Q: The target is a YadA C-terminal domain-containing protein from Photobacterium: MNVQHNSVRIDHLYNQLKNDIYQVRKHADAGTASAMAITQIVAPLNDYKYNIGIGSYGEQAATAIGAKFRVNQSITVGLTSSYDSQHNFGTSIGSNWSFN

The starting nanobody, numbered sequentially, is: QVQLVESGGGLVQAGGSLRLSCAVSGRTSSILAMGWFRQAPGKEREFVATIMRSHGPALYADSVKGRFTISRDTAKNMVFLQMNSLKIEDTALYYCAVPPRGSAFNIYGSESNLYWGQGTQVTVSS

A model of the two together, with the target as the first chain:
């Protein structure tokens, strides 16, 4: 086994790993954009039944759609779906609790 | 620094069709979502449609579903709005818009930080 042969193999693995890290970063940034879009889903405004949020982070973006429903004077419940530029789909269910 | 130029507006009879175009220039590699908005005289600006890059689901306002189709050509950095079965109520100034990198917004809220075009007028006559 000579040094030149091992060097070529190491360079190839290095380049593959760099590309994999880049792809992982793209998906992470897309997920961040998705979360940002979801934060924009608020109570209905101007008689619209649902909201649409847009988020962007790094080189990635996402769109979210959802609605929030007032259960009582203290509790609001929401349901959202998101789709990002890396083709990931997400859903979220949550509640807001307000106390005076 | 992103610039948006809308075109394709005009006068059309009710029931007719128009196709709007938005050319995007500047730092376009970071633009992965685009939208169309409109503002009728005496009314607030309202959302019409949005699309991510050249694929993925498009989202539409209820008032235009089934009549309008949004599409994008990423190779040419353009977004299009095909408007069919136009109604007098569709008369408005139509804008394309994109969010800045690292931002988030609700399409029904105040969007002071979006990049906007100058708009193209669509007038639907009876």
């Amino acid at each position: 086994m000579n040094v030149q042969h091992n060097s070529v193999r190491i360079d190839h693995l290095y380049n593959q790993l760099k590309n994999d890290i880049y792809q992982v970063r793209k998906h992470a940034d897309a997920g961040t954009a998705s979360a940002m879009a979801i934060t924009q889903i608020v109570a209905p405004l101007n008689d619209y039944k649902y909201n649409i949020g847009i988020g962007s982070y790094g080189e990635q973006a996402a769109t979210a759609i959802g609605a929030k429903f007032r259960v009582n004077q203290s509790i609001t419940v929401g349901l959202t779906s998101s789709y990002d530029s890396q083709h990931n789909f997400g859903t979220s269910i949550g509640s807001n609790w307000s106390f005076n | 620094q992103v610039q948006l130029v809308e075109s394709g507006g005009g006068l059309v009879q009710a029931g007719g069709s128009l196709r709007l175009s938005c050319a995007v220039s500047g730092r376009t590699s970071s633009i992965l979502a685009m939208g169309w908005f409109r503002q009728a005289p005496g009314k607030e600006r309202e959302f019409v449609a949005t699309i991510m890059r050249s694929h993925g689901p498009a989202l539409y306002a209820d008032s235009v579903k089934g009549r309008f189709t949004i599409s994008r050509d990423t190779a040419k950095n353009m977004v299009f709005l095909q408007m069919n079965s136009l109604k007098i109520e569709d008369t408005a100034l139509y804008y394309c818009a994109v969010p800045p990198r690292g931002s988030a917004f609700n399409i029904y809220g105040s969007e002071s930080n979006l990049y906007w075009g100058q708009g193209t007028q669509v007038t639907v006559s009876s």

A: All structures and binding outcomes here are predictions, untested by experiment.

Q: True or false: A104R with N106V would cost the binder some predicted binding.

A: True, binding is lost. In CDR3, A104 rests against the target's M36 and Q40, while N106 hydrogen-bonds to its Q40 and N51. The variant has no reliable placement on the target. Arginine may be too large, and valine lacks asparagine's amide; either could be responsible.

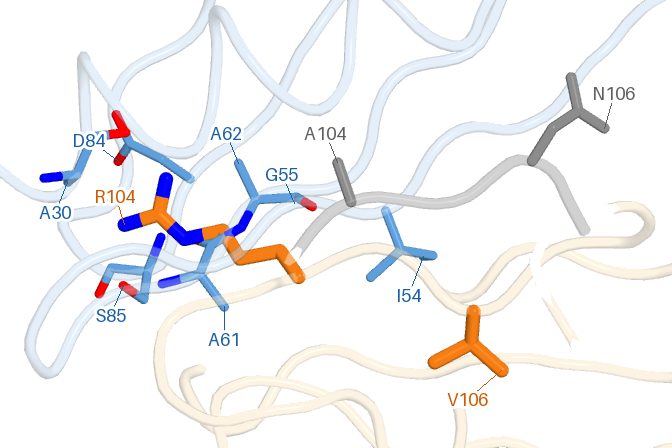
A104R and N106V overlaid on the earlier pose near target I54, G55 and A61, with old side chains gray, new ones orange and target residues blue. Each close-up shows one of several predicted models, with close polar atoms joined by dashes; the description keeps to bonds found in a majority of the models.

Q: Rate L59Y with F105L as a modification to predicted binding.

A: Beneficial, most likely. In CDR2, L59 touches only target T63, whereas tyrosine also reaches target I52 and I65 and hydrogen-bonds to T63. L105 keeps phenylalanine's backbone bond and packing with target I54. The wider contact suggests tyrosine helps, though neither mutation is isolated. This variant becomes the template.

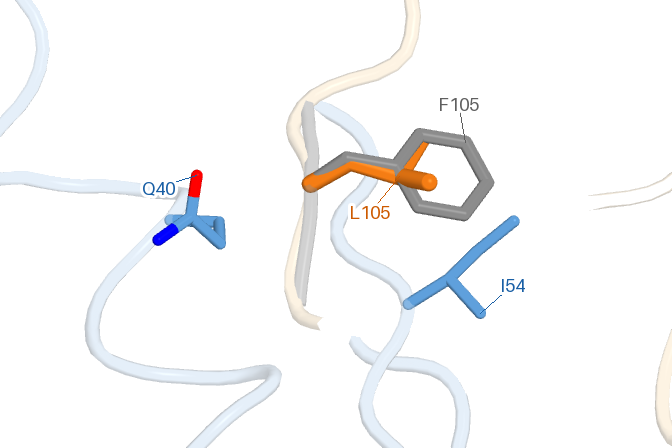
F105L beside target Q40 and I54.

Q: Does M52F confer improved recognition of the target?

A: No, predicted recognition worsens. The methionine in CDR2 lies against target A61, A62, T63 and Y83; phenylalanine retains only A62 and T63. A rigid ring may fit this patch less well.

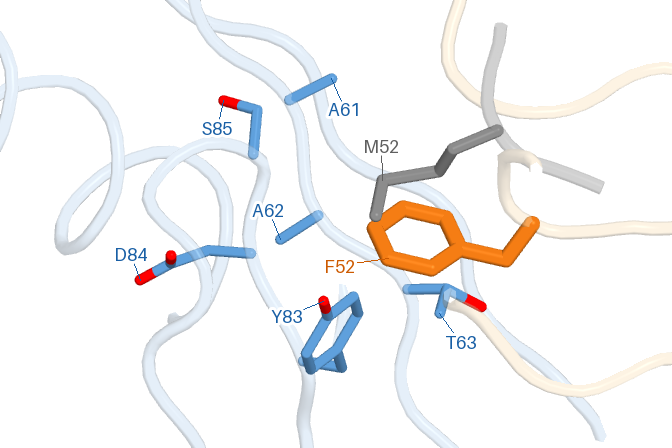
M52F among target A61, A62, T63 and Y83.

Q: True or false: L32A with I107P would weaken binding.

A: True, the model loses binding. A32 in CDR1 keeps its contact with target A61 and adds S56. P107 still touches target I52, but proline has no backbone NH, and the backbone bond to I52 disappears. That is a plausible cause, though L32A may contribute.

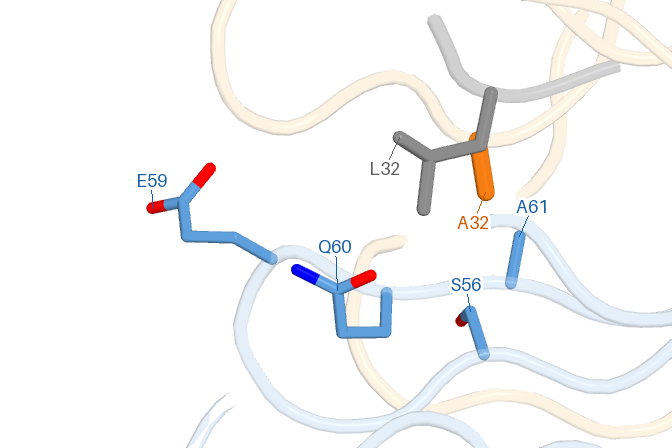
L32A near target S56, E59 and A61.

Q: How would you rate G102A with Y108F?

A: Very harmful, by prediction. In the template's CDR3, the G102 backbone bonds to target S56, and Y108 lies against target Y48 and N51. The variant cannot be placed with confidence. Alanine may strain a conformation suited to glycine, or tyrosine's hydroxyl may matter.

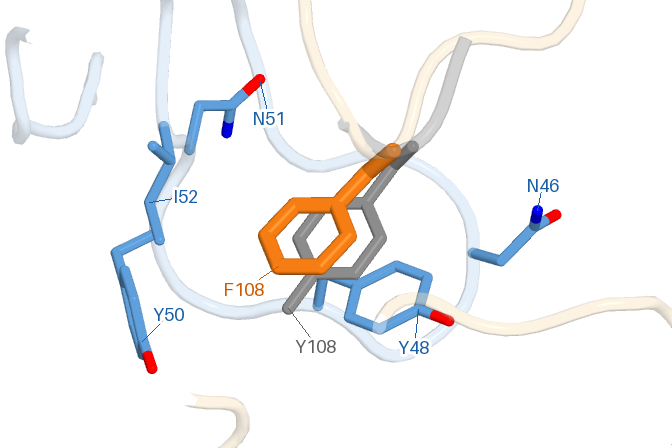
Y108F near target Y48, Y50 and N51.

Q: Does I107V improve recognition?

A: Yes, predicted recognition improves. Valine preserves the backbone bond and packing with target I52 and adds contact with I54. Being smaller but still beta-branched, it may settle better against this strand. The template now includes V107.

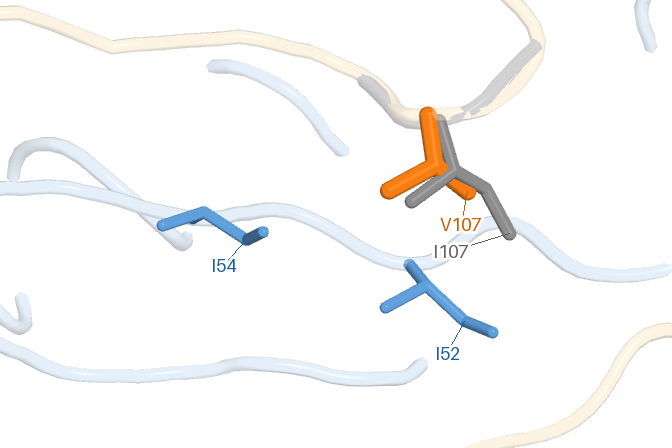
I107V beside target I52 and I54.

Q: True or false: Y59E with Y108W would cost binding.

A: True, and the predicted loss is large. The binder's E59 keeps target I52 but loses T63 and I65, and its charge seems ill suited to this mostly nonpolar patch. W108 trades target Y48 for Y50 and I52 while keeping N51. Either change could hurt.

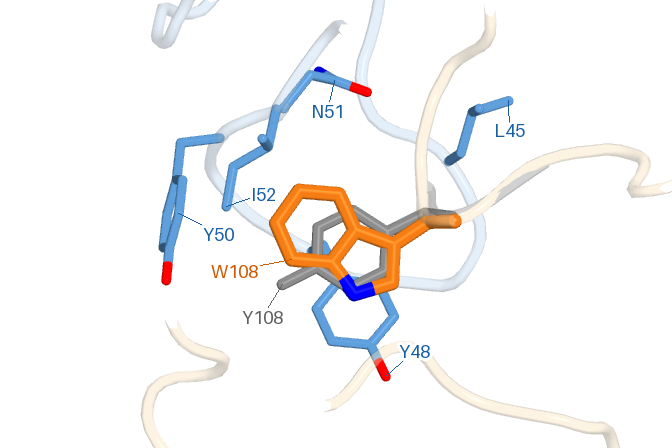
Y108W near target Y48, Y50, N51 and I52.

Q: Rate N106G with Y108E.

A: Most likely very harmful, with no dependable pose predicted. Glycine removes the amide that bonds to target Q40 and N51, and glutamate replaces the ring lying against target Y48 with a charge. Their effects cannot be separated.

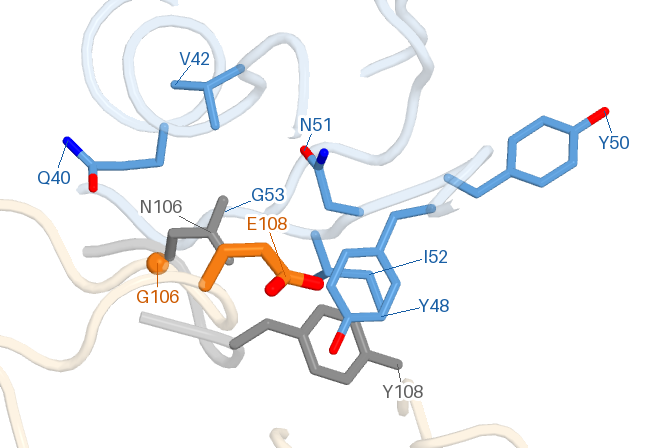
N106G and Y108E near target Q40, Y48 and N51.

Q: Does Y59T give better recognition?

A: No, it is predicted to be worse. Threonine retains target I52 but loses I65 and T63, including the hydrogen bond. It has a hydroxyl, but apparently lacks the reach.

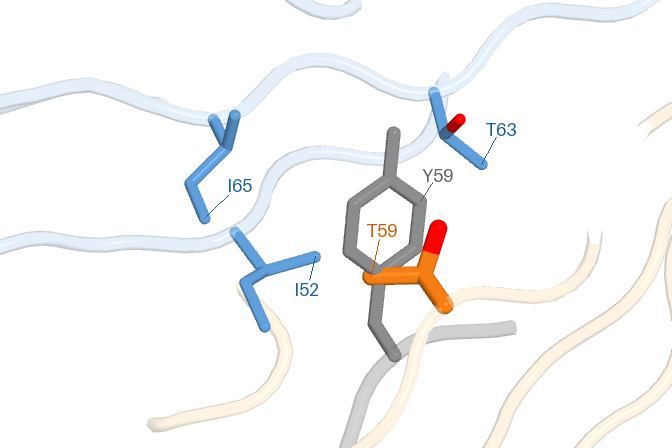
Y59T beside target I52, T63 and I65.

Q: True or false: H55G with Y59L would cost binding.

A: False; predicted binding is retained, and the template stays. Glycine gives up H55's packing and hydrogen bonds around target S85 and H87, though binder S54 now touches S85. Leucine covers target I52 and T63 without a hydrogen bond. Nonpolar coverage from position 59 may therefore suffice, although the paired mutations could offset each other.

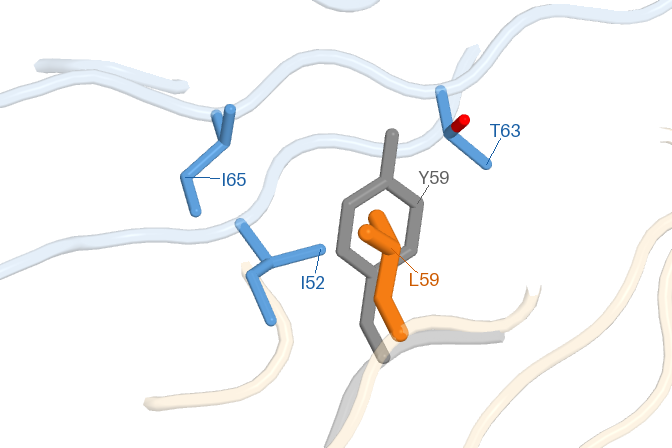
Y59L against target I52, T63 and I65.

Q: Rate M52L with S103G.

A: Beneficial, the prediction suggests. In this template, M52 touches target A61, Y83 and S85; leucine instead meets A61, A62, T63 and D84. G103 loses a hydrogen bond to target S56 but keeps the backbone pairing. Leucine's fit may explain the gain, and both mutations enter the template.

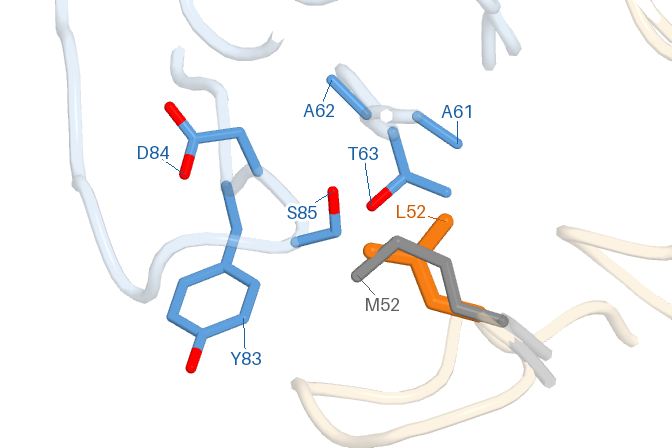
M52L among target A61, A62, T63 and D84.

Q: Does G56M with G103Y improve recognition?

A: No, modelled recognition worsens. G56 in CDR2 only grazes target Y83, while methionine contacts A62, Y83, D84 and S85. Y103 keeps the backbone pairing with target S56 and adds a hydrogen bond. Binder R101 loses target E59, but the contacts do not clearly explain the decline.

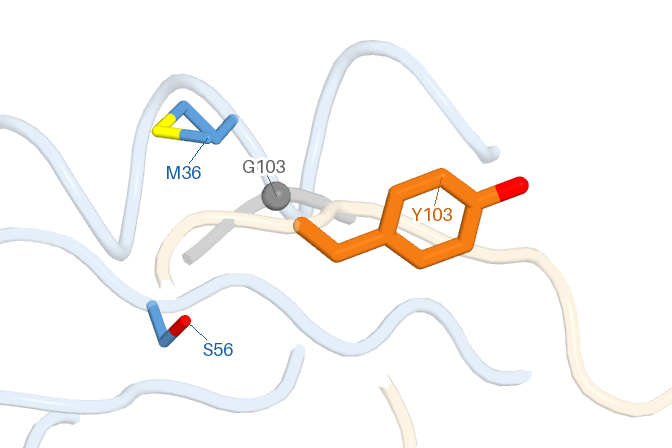
G103Y near target M36 and S56.

Q: True or false: P57M with N106L would cost binding.

A: True, a large loss is predicted, leaving no credible pose. P57 in CDR2 rests on target Y83, and methionine may loosen that loop. Leucine resembles asparagine in size but cannot make its side-chain bonds to target Q40 and N51.

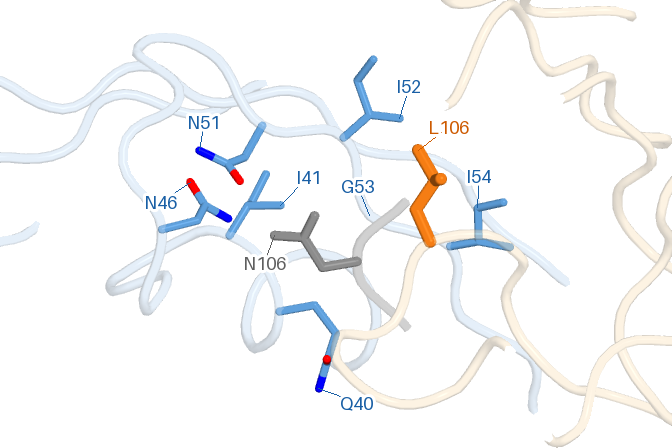
N106L overlaid on the earlier pose near target Q40 and N51.

Q: Rate G103A.

A: Neutral, most likely, so the template is unchanged. Alanine keeps the modelled backbone pairing with target S56 and adds a hydrogen bond there, while binder R101 loses target E59. A small side chain appears acceptable here.

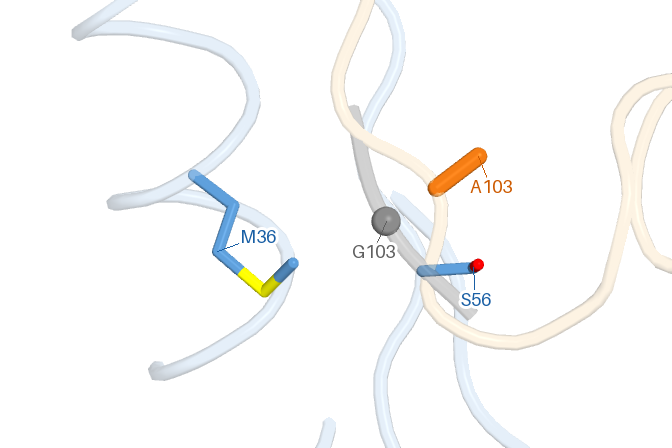
G103A near target M36 and S56.

Q: Does G103K with Y108T improve recognition?

A: No, predicted recognition is far worse. K103 keeps the backbone pairing with target S56. T108 retains target N51 and bonds to the I52 backbone but loses Y48, and binder L105 stops packing against target I54. Losing the ring may unsettle CDR3, though lysine could share the blame.

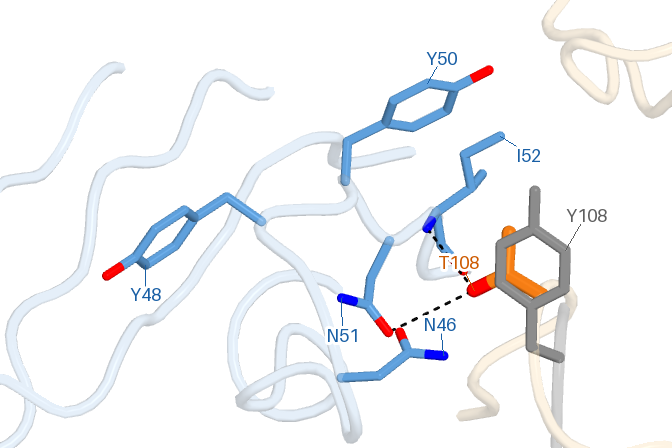
Y108T near target Y48, N51 and I52.

Q: True or false: R101Y with N106L would cost binding.

A: True, and heavily, according to the model, which finds no convincing pose. In the template's CDR3, R101 bonds to the backbone of target G58 and touches E59. Leucine again removes the amide that bonds to target Q40 and N51. Every N106 replacement loses the pose, which implicates that amide, although each comes with another mutation.

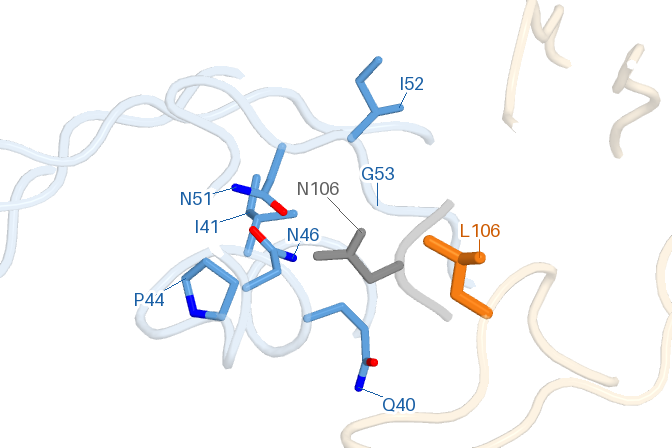
N106L overlaid on the earlier pose beside target Q40, N51 and I52.

Q: Rate G103S with L105F.

A: Most likely neutral in predicted binding, so the template stays. Serine restores a hydrogen bond to target S56, and phenylalanine keeps leucine's backbone bond and packing with target I54. Both are starting residues, which hints that the earlier gains owe more to L59Y and M52L.

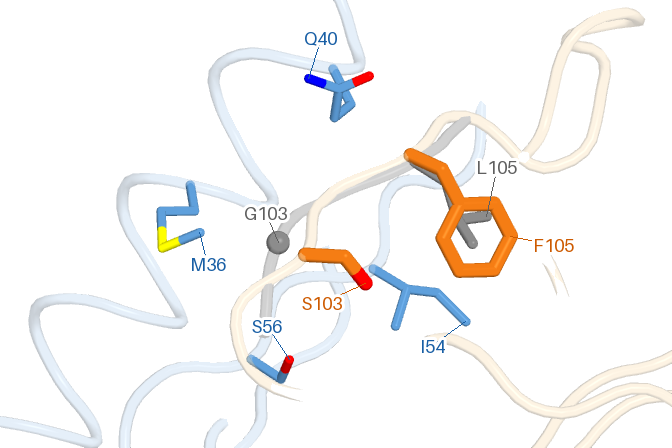
L105F and G103S near target M36, Q40, I54 and S56.

Q: Which design is best overall?

A: The template carrying M52L, L59Y, S103G, F105L and I107V. It is predicted to bind far better than the start, with moderate confidence in its interface.

Its sequence is: QVQLVESGGGLVQAGGSLRLSCAVSGRTSSILAMGWFRQAPGKEREFVATILRSHGPAYYADSVKGRFTISRDTAKNMVFLQMNSLKIEDTALYYCAVPPRGGALNVYGSESNLYWGQGTQVTVSS

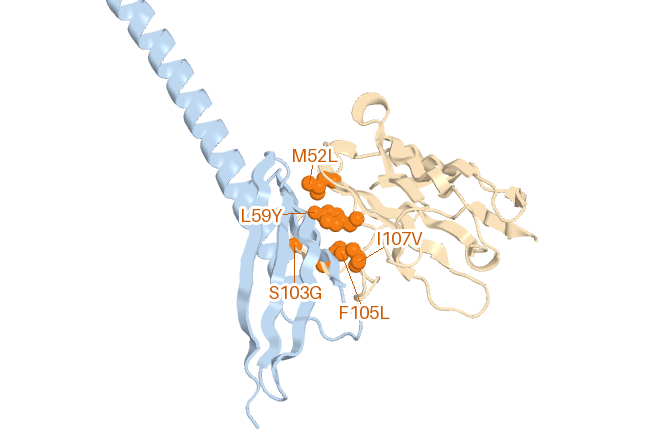
The final complex, with the target pale blue, the binder pale orange and side chains that differ from the start as orange spheres.

Q: What does this target want from a binder?

A: The predictions favor a CDR3 whose backbone pairs with the target's strand at I52, I54 and S56, through binder positions 107, 105 and 103. They favor valine at 107, leucine or phenylalanine at 105, and glycine, alanine or serine at 103. Binder N106, bonding to target Q40 and N51, and Y108, against target Y48 and N51, seem best kept, as do R101, G102 and A104, although all this rests on paired mutations.

In CDR2, they favor leucine at 52 against target A61 to T63, and tyrosine, or possibly leucine, at 59 across target I52 and T63. H55 appears dispensable. They disfavor phenylalanine at 52 and threonine at 59 and, less certainly, a charge at 59, proline at 107 and bulky residues at 103.